The target is a Ysc84 actin-binding domain-containing protein from Prevotellaceae, possibly just one domain of it.

Target sequence: MTTEKLIKAIKDYERHALPISKNVFTGDNITAELIEKHCNRYGINCQGEQPILIVNDSIVGSFGGYGWTGLMITDKTLYYKCTKDSFLSGLVALSSKGIIPLEQVHTIAIGHHDTCFGTAYVGHQLVINNEVMGLLRMGGSIEYDEKAISQLTHIFKATR

The site combines a target strand, running through A93 to K97, with a neighbouring helix bearing N40 and R41 and a loop bearing Y66 and W68. The binder is a 64-residue miniprotein whose third strand pairs with that target strand, while its first helix faces the helix and loop.

Starting binder: MSEEEFVRQFVEAIIKEYRSDPGVKDVRVYPYPYRDEKGRKVVAAFVYANGKLVEIEIIRIPPQ

Predicted complex (target, then binder):
């Protein structure tokens, strides 16, 4: 994936006035506060990188807030933090972080994933280069953010 | 960056994020480097907030 293809895909999506999720941030909607939060989440210094797209977690204070998730794509790198759908997910947050150079990102998909064993939560399954990374929590924990799934699906298909 | 420095930065970032939560009075993070089932170098961090295990974070260590 290239920066130019991603920016073009975002601009084309916005030009068509399609639905935009409150959990997906692009362009002027990316604030300094949001950048700092995501840089801290991935343990990086963002000073040398330009964020292009951020998928934010729902903010619920300390309620269910451990194991925060996110996706950030910069002009150089894709960063993610996902949770796992596992036996322990109702007791302890199980999280997976990753750092992928943008030129190594070939495909990204966001989908539905009903919880497995013993939980009432839904998750948005992140798939990068046909590998399942885990779940993003968008729009709360009990229902899907269908706008985010549609928006991100359109954008990421257009980067191919 | 060295593997040891990467792990240190990873732990420090977790501590910083947890300290931003006003409900967190204490945070402890215990990193455990290992190789996963695909032979990739990873770190599992066991995160305790206010004396209770609340999260296990796993990250792939970037190749040198």
């Amino acid at each position: 994936m290239t920066t130019e293809k991603l920016i073009k895909a975002i601009k084309d999506y916005e030009r068509h006035a399609l639905p935009i999720s409150k959990n997906v941030f692009t362009g002027d909607n990316i604030t300094a506060e949001l950048i700092e939060k995501h840089c801290n989440r991935y343990g990086i210094n963002c000073q040398g990188e330009q964020p292009i797209l951020i998928v934010n977690d729902s903010i619920v204070g300390s309620f269910g807030g451990y194991g925060w998730t996110g996706l950030m794509i910069t002009d150089k790198t894709l960063y993610y933090k996902c949770t796992k759908d596992s036996f322990l997910s109702g007791l302890v947050a199980l999280s997976s972080k990753g750092i992928i150079p943008l030129e190594q990102v070939h495909t990204i998909a966001i989908g539905h994933h009903d919880t497995c064993f013993g939980t009432a939560y839904v998750g948005h399954q992140l798939v990068i280069n046909n590998e399942v990374m885990g779940l993003l929590r968008m729009g709360g924990s009990i229902e899907y953010d269908e706008k985010a799934i549609s928006q991100l699906t359109h954008i990421f298909k257009a980067t191919r | 960056m060295s593997e040891e420095e990467f792990v240190r930065q990873f732990v420090e970032a977790i501590i910083k994020e947890y300290r931003s939560d006003p409900g967190v009075k204490d945070v402890r993070v215990y990193p455990y480097p290992y190789r996963d089932e695909k032979g990739r170098k990873v770190v599992a961090a066991f995160v305790y907030a206010n004396g209770k295990l609340v999260e296990i974070e796993i990250i792939r260590i970037p190749p040198q």

All structures and binding effects described here are inferred by computation, not observed in experiments. Each variant mutates the binder of the best design so far and is compared with that design.

## Variant 1: A13Q and E57A

The predicted change in binding for A13Q with E57A is a large decrease. Before, A13 in the binder's helix rests against target G43, and E57 in its third strand forms salt bridges with target K81 and K97. Afterwards, the binder has no reliable placement. Crowding by glutamine or loss of the lysines' partner could be responsible, but the pair cannot separate them.

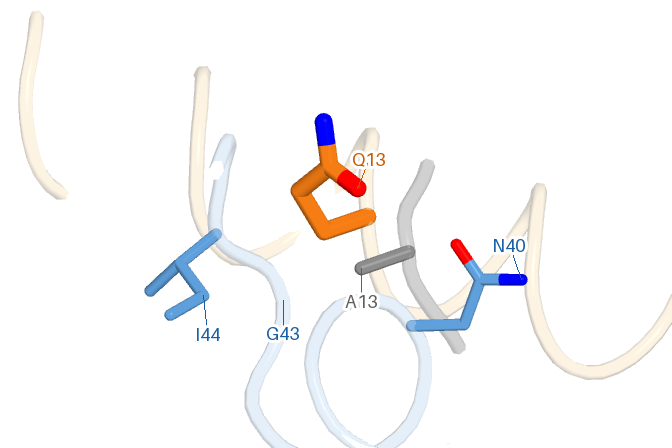
A13Q near target N40, G43 and I44, with the old side chain gray, the new one orange and target residues blue. Here and below, any dashes link polar atoms that lie close in one sampled model; a bond that most other predictions lack is treated as absent in the text.

## Variant 2: Y18L

I expect Y18L to weaken binding, going by the model. The binder's helical Y18 lies against both target Y66 and W68, whereas leucine keeps only Y66. A broad ring probably spans these two aromatic residues better than a shorter, branched side chain.

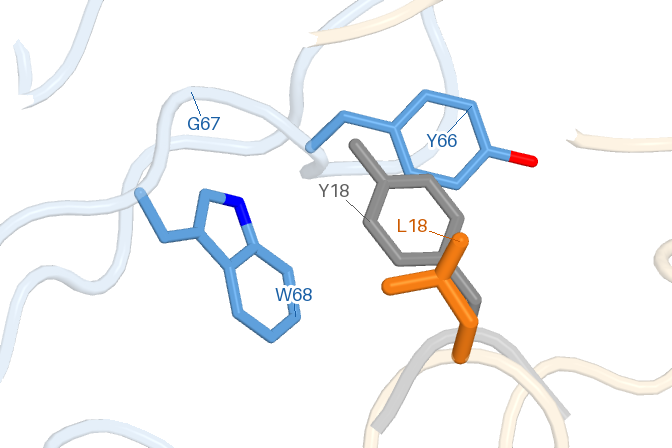
Y18L beside target Y66, G67 and W68.

## Variant 3: E57M

The computed verdict on E57M is that it strongly destabilizes binding. Glutamate's salt bridges with target K81 and K97 give way to an uncertain pose. Methionine has the reach but is a poor hydrogen-bond acceptor, which suggests that these lysines need a polar partner.

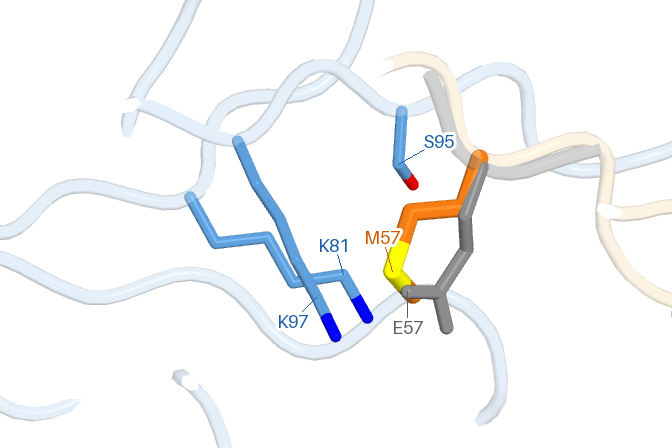
E57M laid onto the earlier pose, with target K81, S95 and K97.

## Variant 4: K38R

The K38R variant probably binds about as strongly, by prediction. Position 38 sits in a binder loop, where neither lysine nor arginine holds a lasting contact with the target, and the positive charge is preserved. The starting design stays.

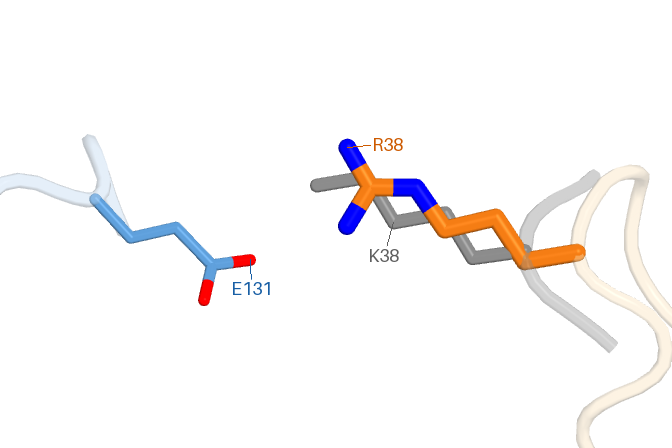
K38R shown with target E131.

## Variant 5: K38E

For K38E, the modelled change in binding is an increase. Glutamate makes no stable target contact either, but packing appears elsewhere: binder P22 on target V60, binder A49 on target Y66, and binder E55 on target S95. Reversing the charge may suit a site rich in lysine and arginine, though no direct contact explains the gain. K38E is carried forward.

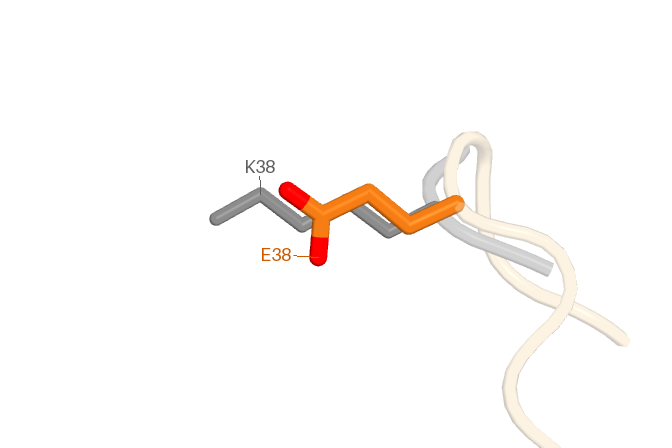
K38E with the old binder laid onto the new pose and no target residue close enough to draw.

## Variant 6: Y18G

My expectation from the model is that Y18G greatly weakens binding. The ring that covered target Y66 and W68 is gone, and no dependable pose remains. Glycine offers no side chain to pack and may also loosen the binder's helix.

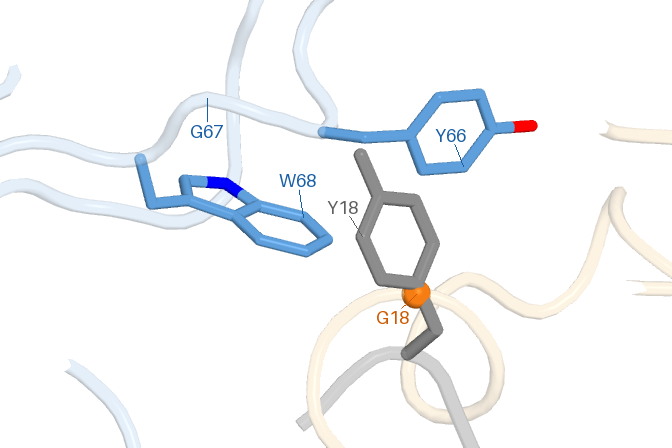
Y18G beside target Y66, G67 and W68.

## Variant 7: E17Q

E17Q is judged highly destabilizing for predicted binding. In the binder's helix, E17 packs against target R41 and W68 and forms a salt bridge with R41. Glutamine only grazes R41, and binder D21 loses its contacts with target W68 and the G61 backbone. Since the two side chains are nearly the same size, the negative charge is probably what matters.

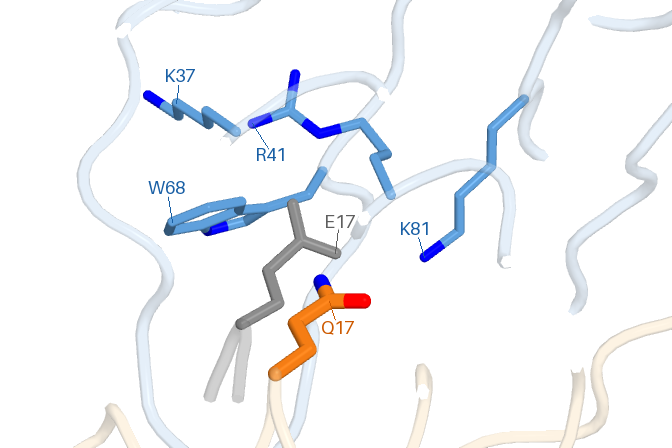
E17Q among target K37, R41, W68 and K81.

## Variant 8: Y18R

The Y18R variant is predicted to bind much less strongly. Where tyrosine lies against target Y66 and W68, arginine merely brushes Y66 and G67. The following binder loop also suffers, as D21 and P22 lose contacts. A flexible, charged side chain seems a poor substitute for a ring on this aromatic patch.

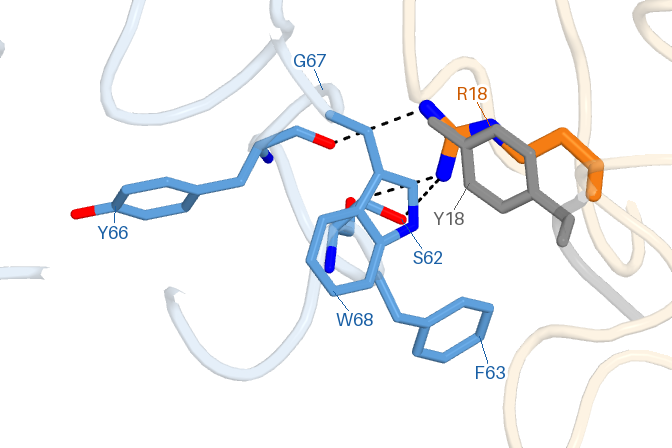
Y18R with target S62, F63, Y66, G67 and W68.

## Variant 9: E57Q and I59V

Computed binding decreases with E57Q and I59V. In the binder's third strand, Q57 trades salt bridges to target K81 and K97 for a hydrogen bond to K97, while V59 still packs against K97 as isoleucine does. Binder E17 gains a salt bridge with target K81, but both it and binder Y18 lose target W68. This variant alone cannot apportion the loss.

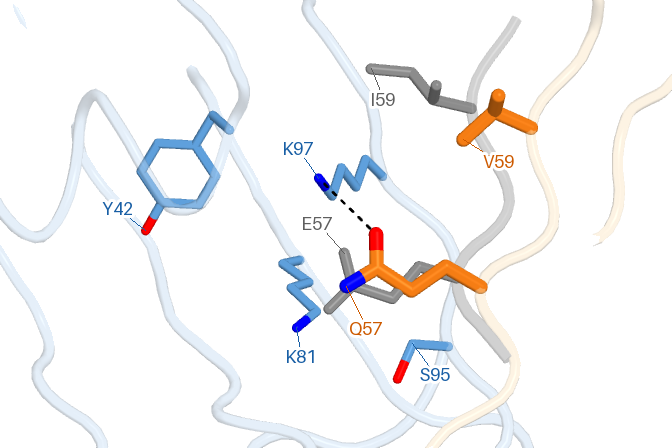
E57Q and I59V with target Y42, K81, S95 and K97.

## Variant 10: V54P

I expect a large loss of binding from V54P, on the model's evidence. Binder V54 touches target Y66 and makes a backbone hydrogen bond with target A93; with proline, the pose becomes uncertain. Proline lacks a backbone NH and fits poorly in strands, so it likely disrupts the pairing.

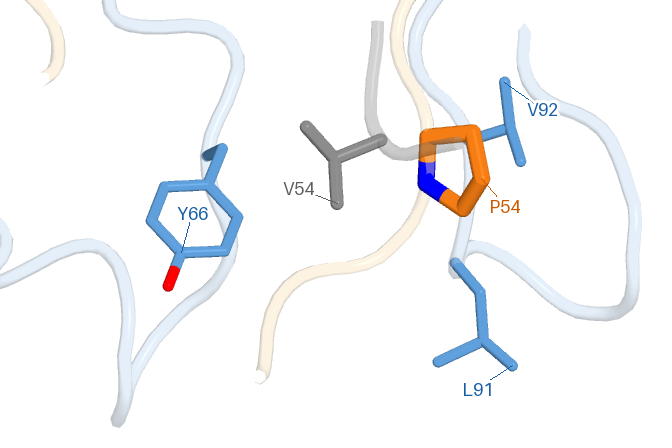
V54P laid onto the earlier pose, with target Y66, L91 and V92.

## Variant 11: A13G

The predicted verdict on A13G is stabilizing for binding. Binder A13, which now packs against target N40, becomes a glycine that hardly touches it. Nearby, binder Q9 gains a hydrogen bond to the target's G43 backbone and packs against I44, while binder E17 meets target N40. Removing the methyl group may let the helix settle differently. A13G joins K38E in the best design so far.

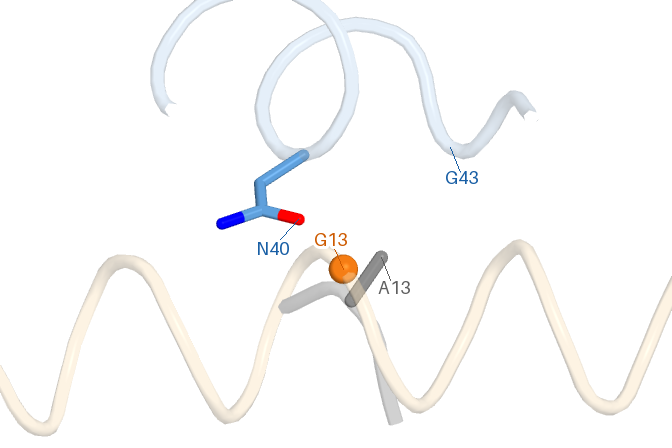
A13G beside target N40 and G43.

## Variant 12: D26S

The D26S variant probably binds less strongly, according to the model. Neither residue at this binder loop position keeps a contact with the target, yet binder E17 loses target N40 and binder E55 loses target G67. The effect appears indirect, and the contacts do not reveal its cause.

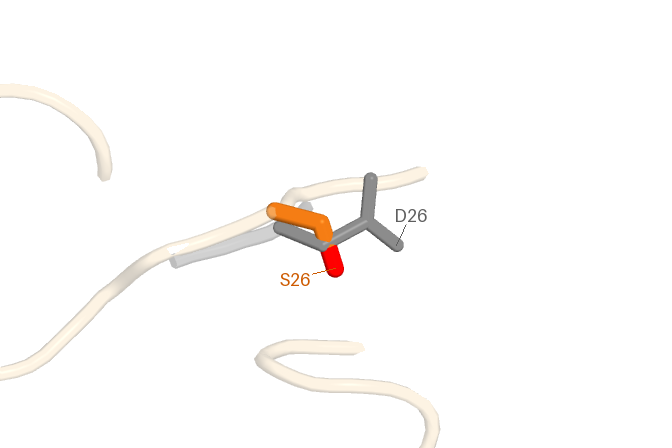
D26S, with no target residue close enough to draw.

## Variant 13: L53Y and I59R

With L53Y and I59R, predicted binding falls sharply. In the binder's third strand, L53 rests on target V92 and I59 on target K97, but the variant finds no convincing pose. Tyrosine may be too bulky, or arginine may repel the lysine; neither mutation is tested alone.

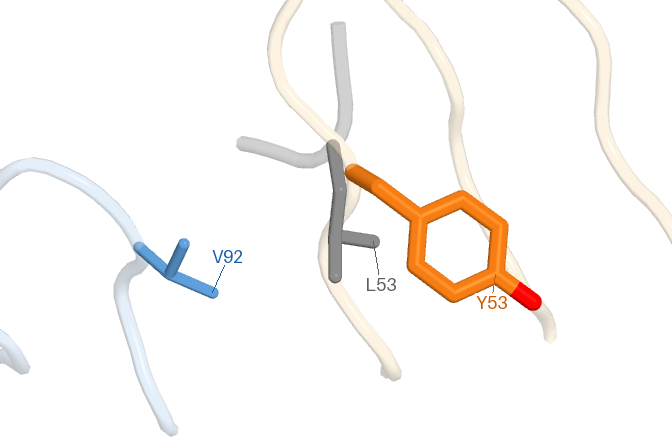
L53Y laid onto the earlier pose, with target V92.

## Variant 14: Y18V and I59W

My reading of the prediction is that Y18V with I59W weakens binding greatly. Binder V18 keeps target Y66 but loses W68, and W59 still lies against target K97. Despite new contacts elsewhere, binder D21 loses its backbone partners at target G61 and S62. The result fits the earlier losses at position 18, although tryptophan may contribute.

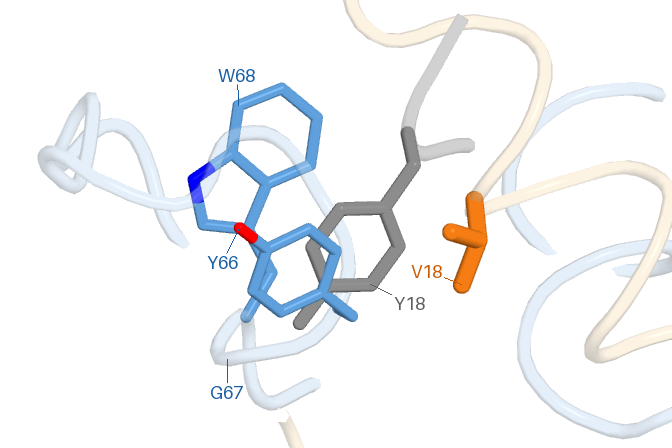
Y18V beside target Y66, G67 and W68.

## Variant 15: F10Q and I58L

Together, F10Q and I58L are computed to stabilize binding. In the binder's helix, F10 only packs against target K97, whereas Q10 hydrogen-bonds to it and to the backbone of target Y42 and G43. In the strand, L58 keeps the backbone bonds to target S95 and K97 and adds packing on L94.

Binder Q9 loses its contacts with target G43 and I44, but binder R60 extends the backbone pairing at target K97, and binder R40 and R60 form salt bridges with target E131. Either mutation could account for the gain, and both are carried forward.

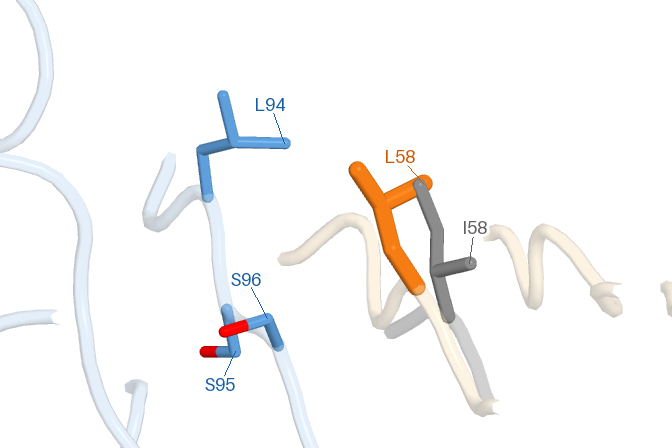
I58L beside target L94, S95 and S96.

## Variant 16: G13A and L58I

With G13A and L58I, the variant is predicted to bind about as strongly. Binder A13 regains packing on target N40 and adds a hydrogen bond from its backbone, while I58 keeps the strand pairing but packs against target S96 instead of L94. Undoing both at little cost points to Q10 as the main source of the previous gain, though opposing effects could cancel. G13 and L58 stay.

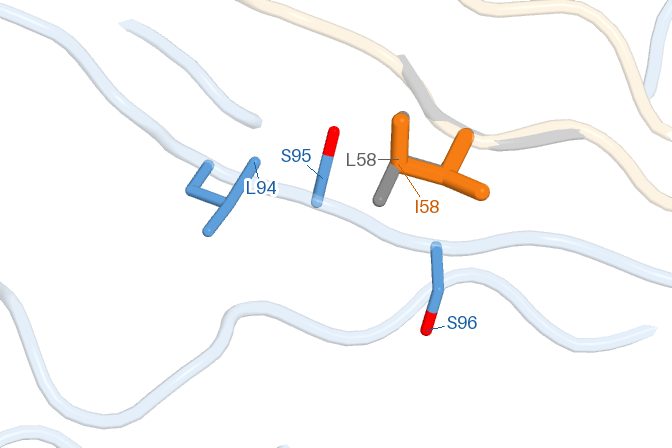
L58I beside target L94, S95 and S96.

## Variant 17: E17D and R60E

The modelled change for E17D with R60E is a decrease in binding. Binder D17 keeps the salt bridge to target R41 but no longer reaches W68. Binder E60 loses both the salt bridge to target E131 and the backbone bond to K97, plausibly because like charges repel. Binder D21 also loses contacts with target G61 and S62. Either mutation may be at fault.

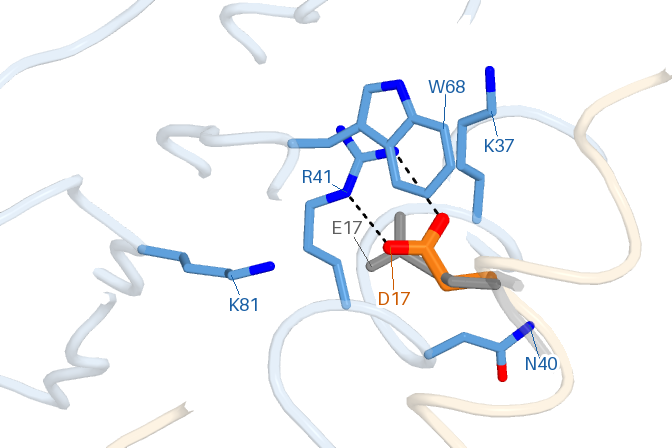
E17D among target K37, N40, R41, W68 and K81.

## Variant 18: E57Q

I expect E57Q to leave binding essentially unchanged, as modelled. The salt bridges go, but binder Q57 still packs against target K81 and hydrogen-bonds to K97. Given the methionine result, polarity seems to matter more here than charge. This also casts suspicion on I59V in variant 9, although the surrounding design has since changed. E57 stays.

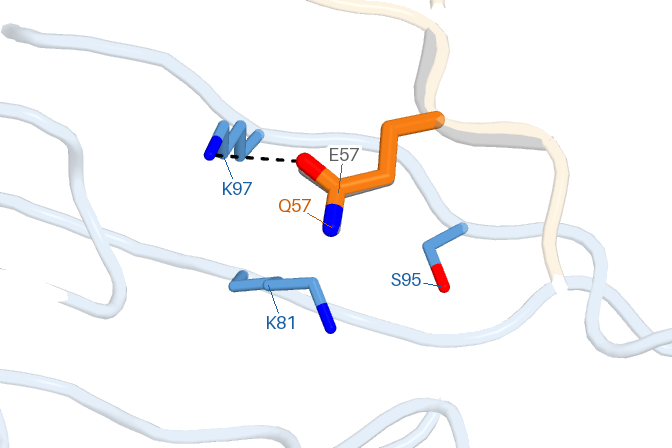
E57Q with target K81, S95 and K97.

## The resulting design

The overall best is variant 15, carrying F10Q, A13G, K38E and I58L. It is predicted to bind far better than the starting design, with a confidently modelled interface.

Final binder: MSEEEFVRQQVEGIIKEYRSDPGVKDVRVYPYPYRDEEGRKVVAAFVYANGKLVEIELIRIPPQ

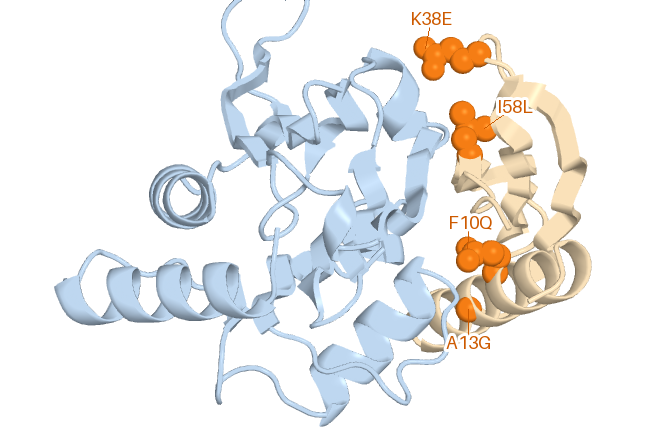
The final complex, with the target pale blue, the binder pale orange and side chains that differ from the start as orange spheres.

## What this target wants

The predictions favor a binder strand that pairs with target A93, S95 and K97 through the backbone at positions 54, 56, 58 and 60. Along it, they favor retaining aliphatic side chains against target V92, L94 and K97, glutamate or glutamine at 57 for the target's lysines, and probably arginine at 60 for target E131.

In the binder's helix, they favor tyrosine at 18 across target Y66 and W68, and glutamate at 17 against target R41. Glutamine at 10 appears to suit the backbone of target Y42 and G43, with a small residue at 13. In the loops, binder D21 holds target G61 and S62, and acidic residues at 26 and 38 are preferred for reasons that remain unclear.

The changes to avoid, on these predictions, are proline in the paired strand, a nonpolar residue at 57, loss of the charge at 17, and small, aliphatic or positively charged replacements for the ring at 18.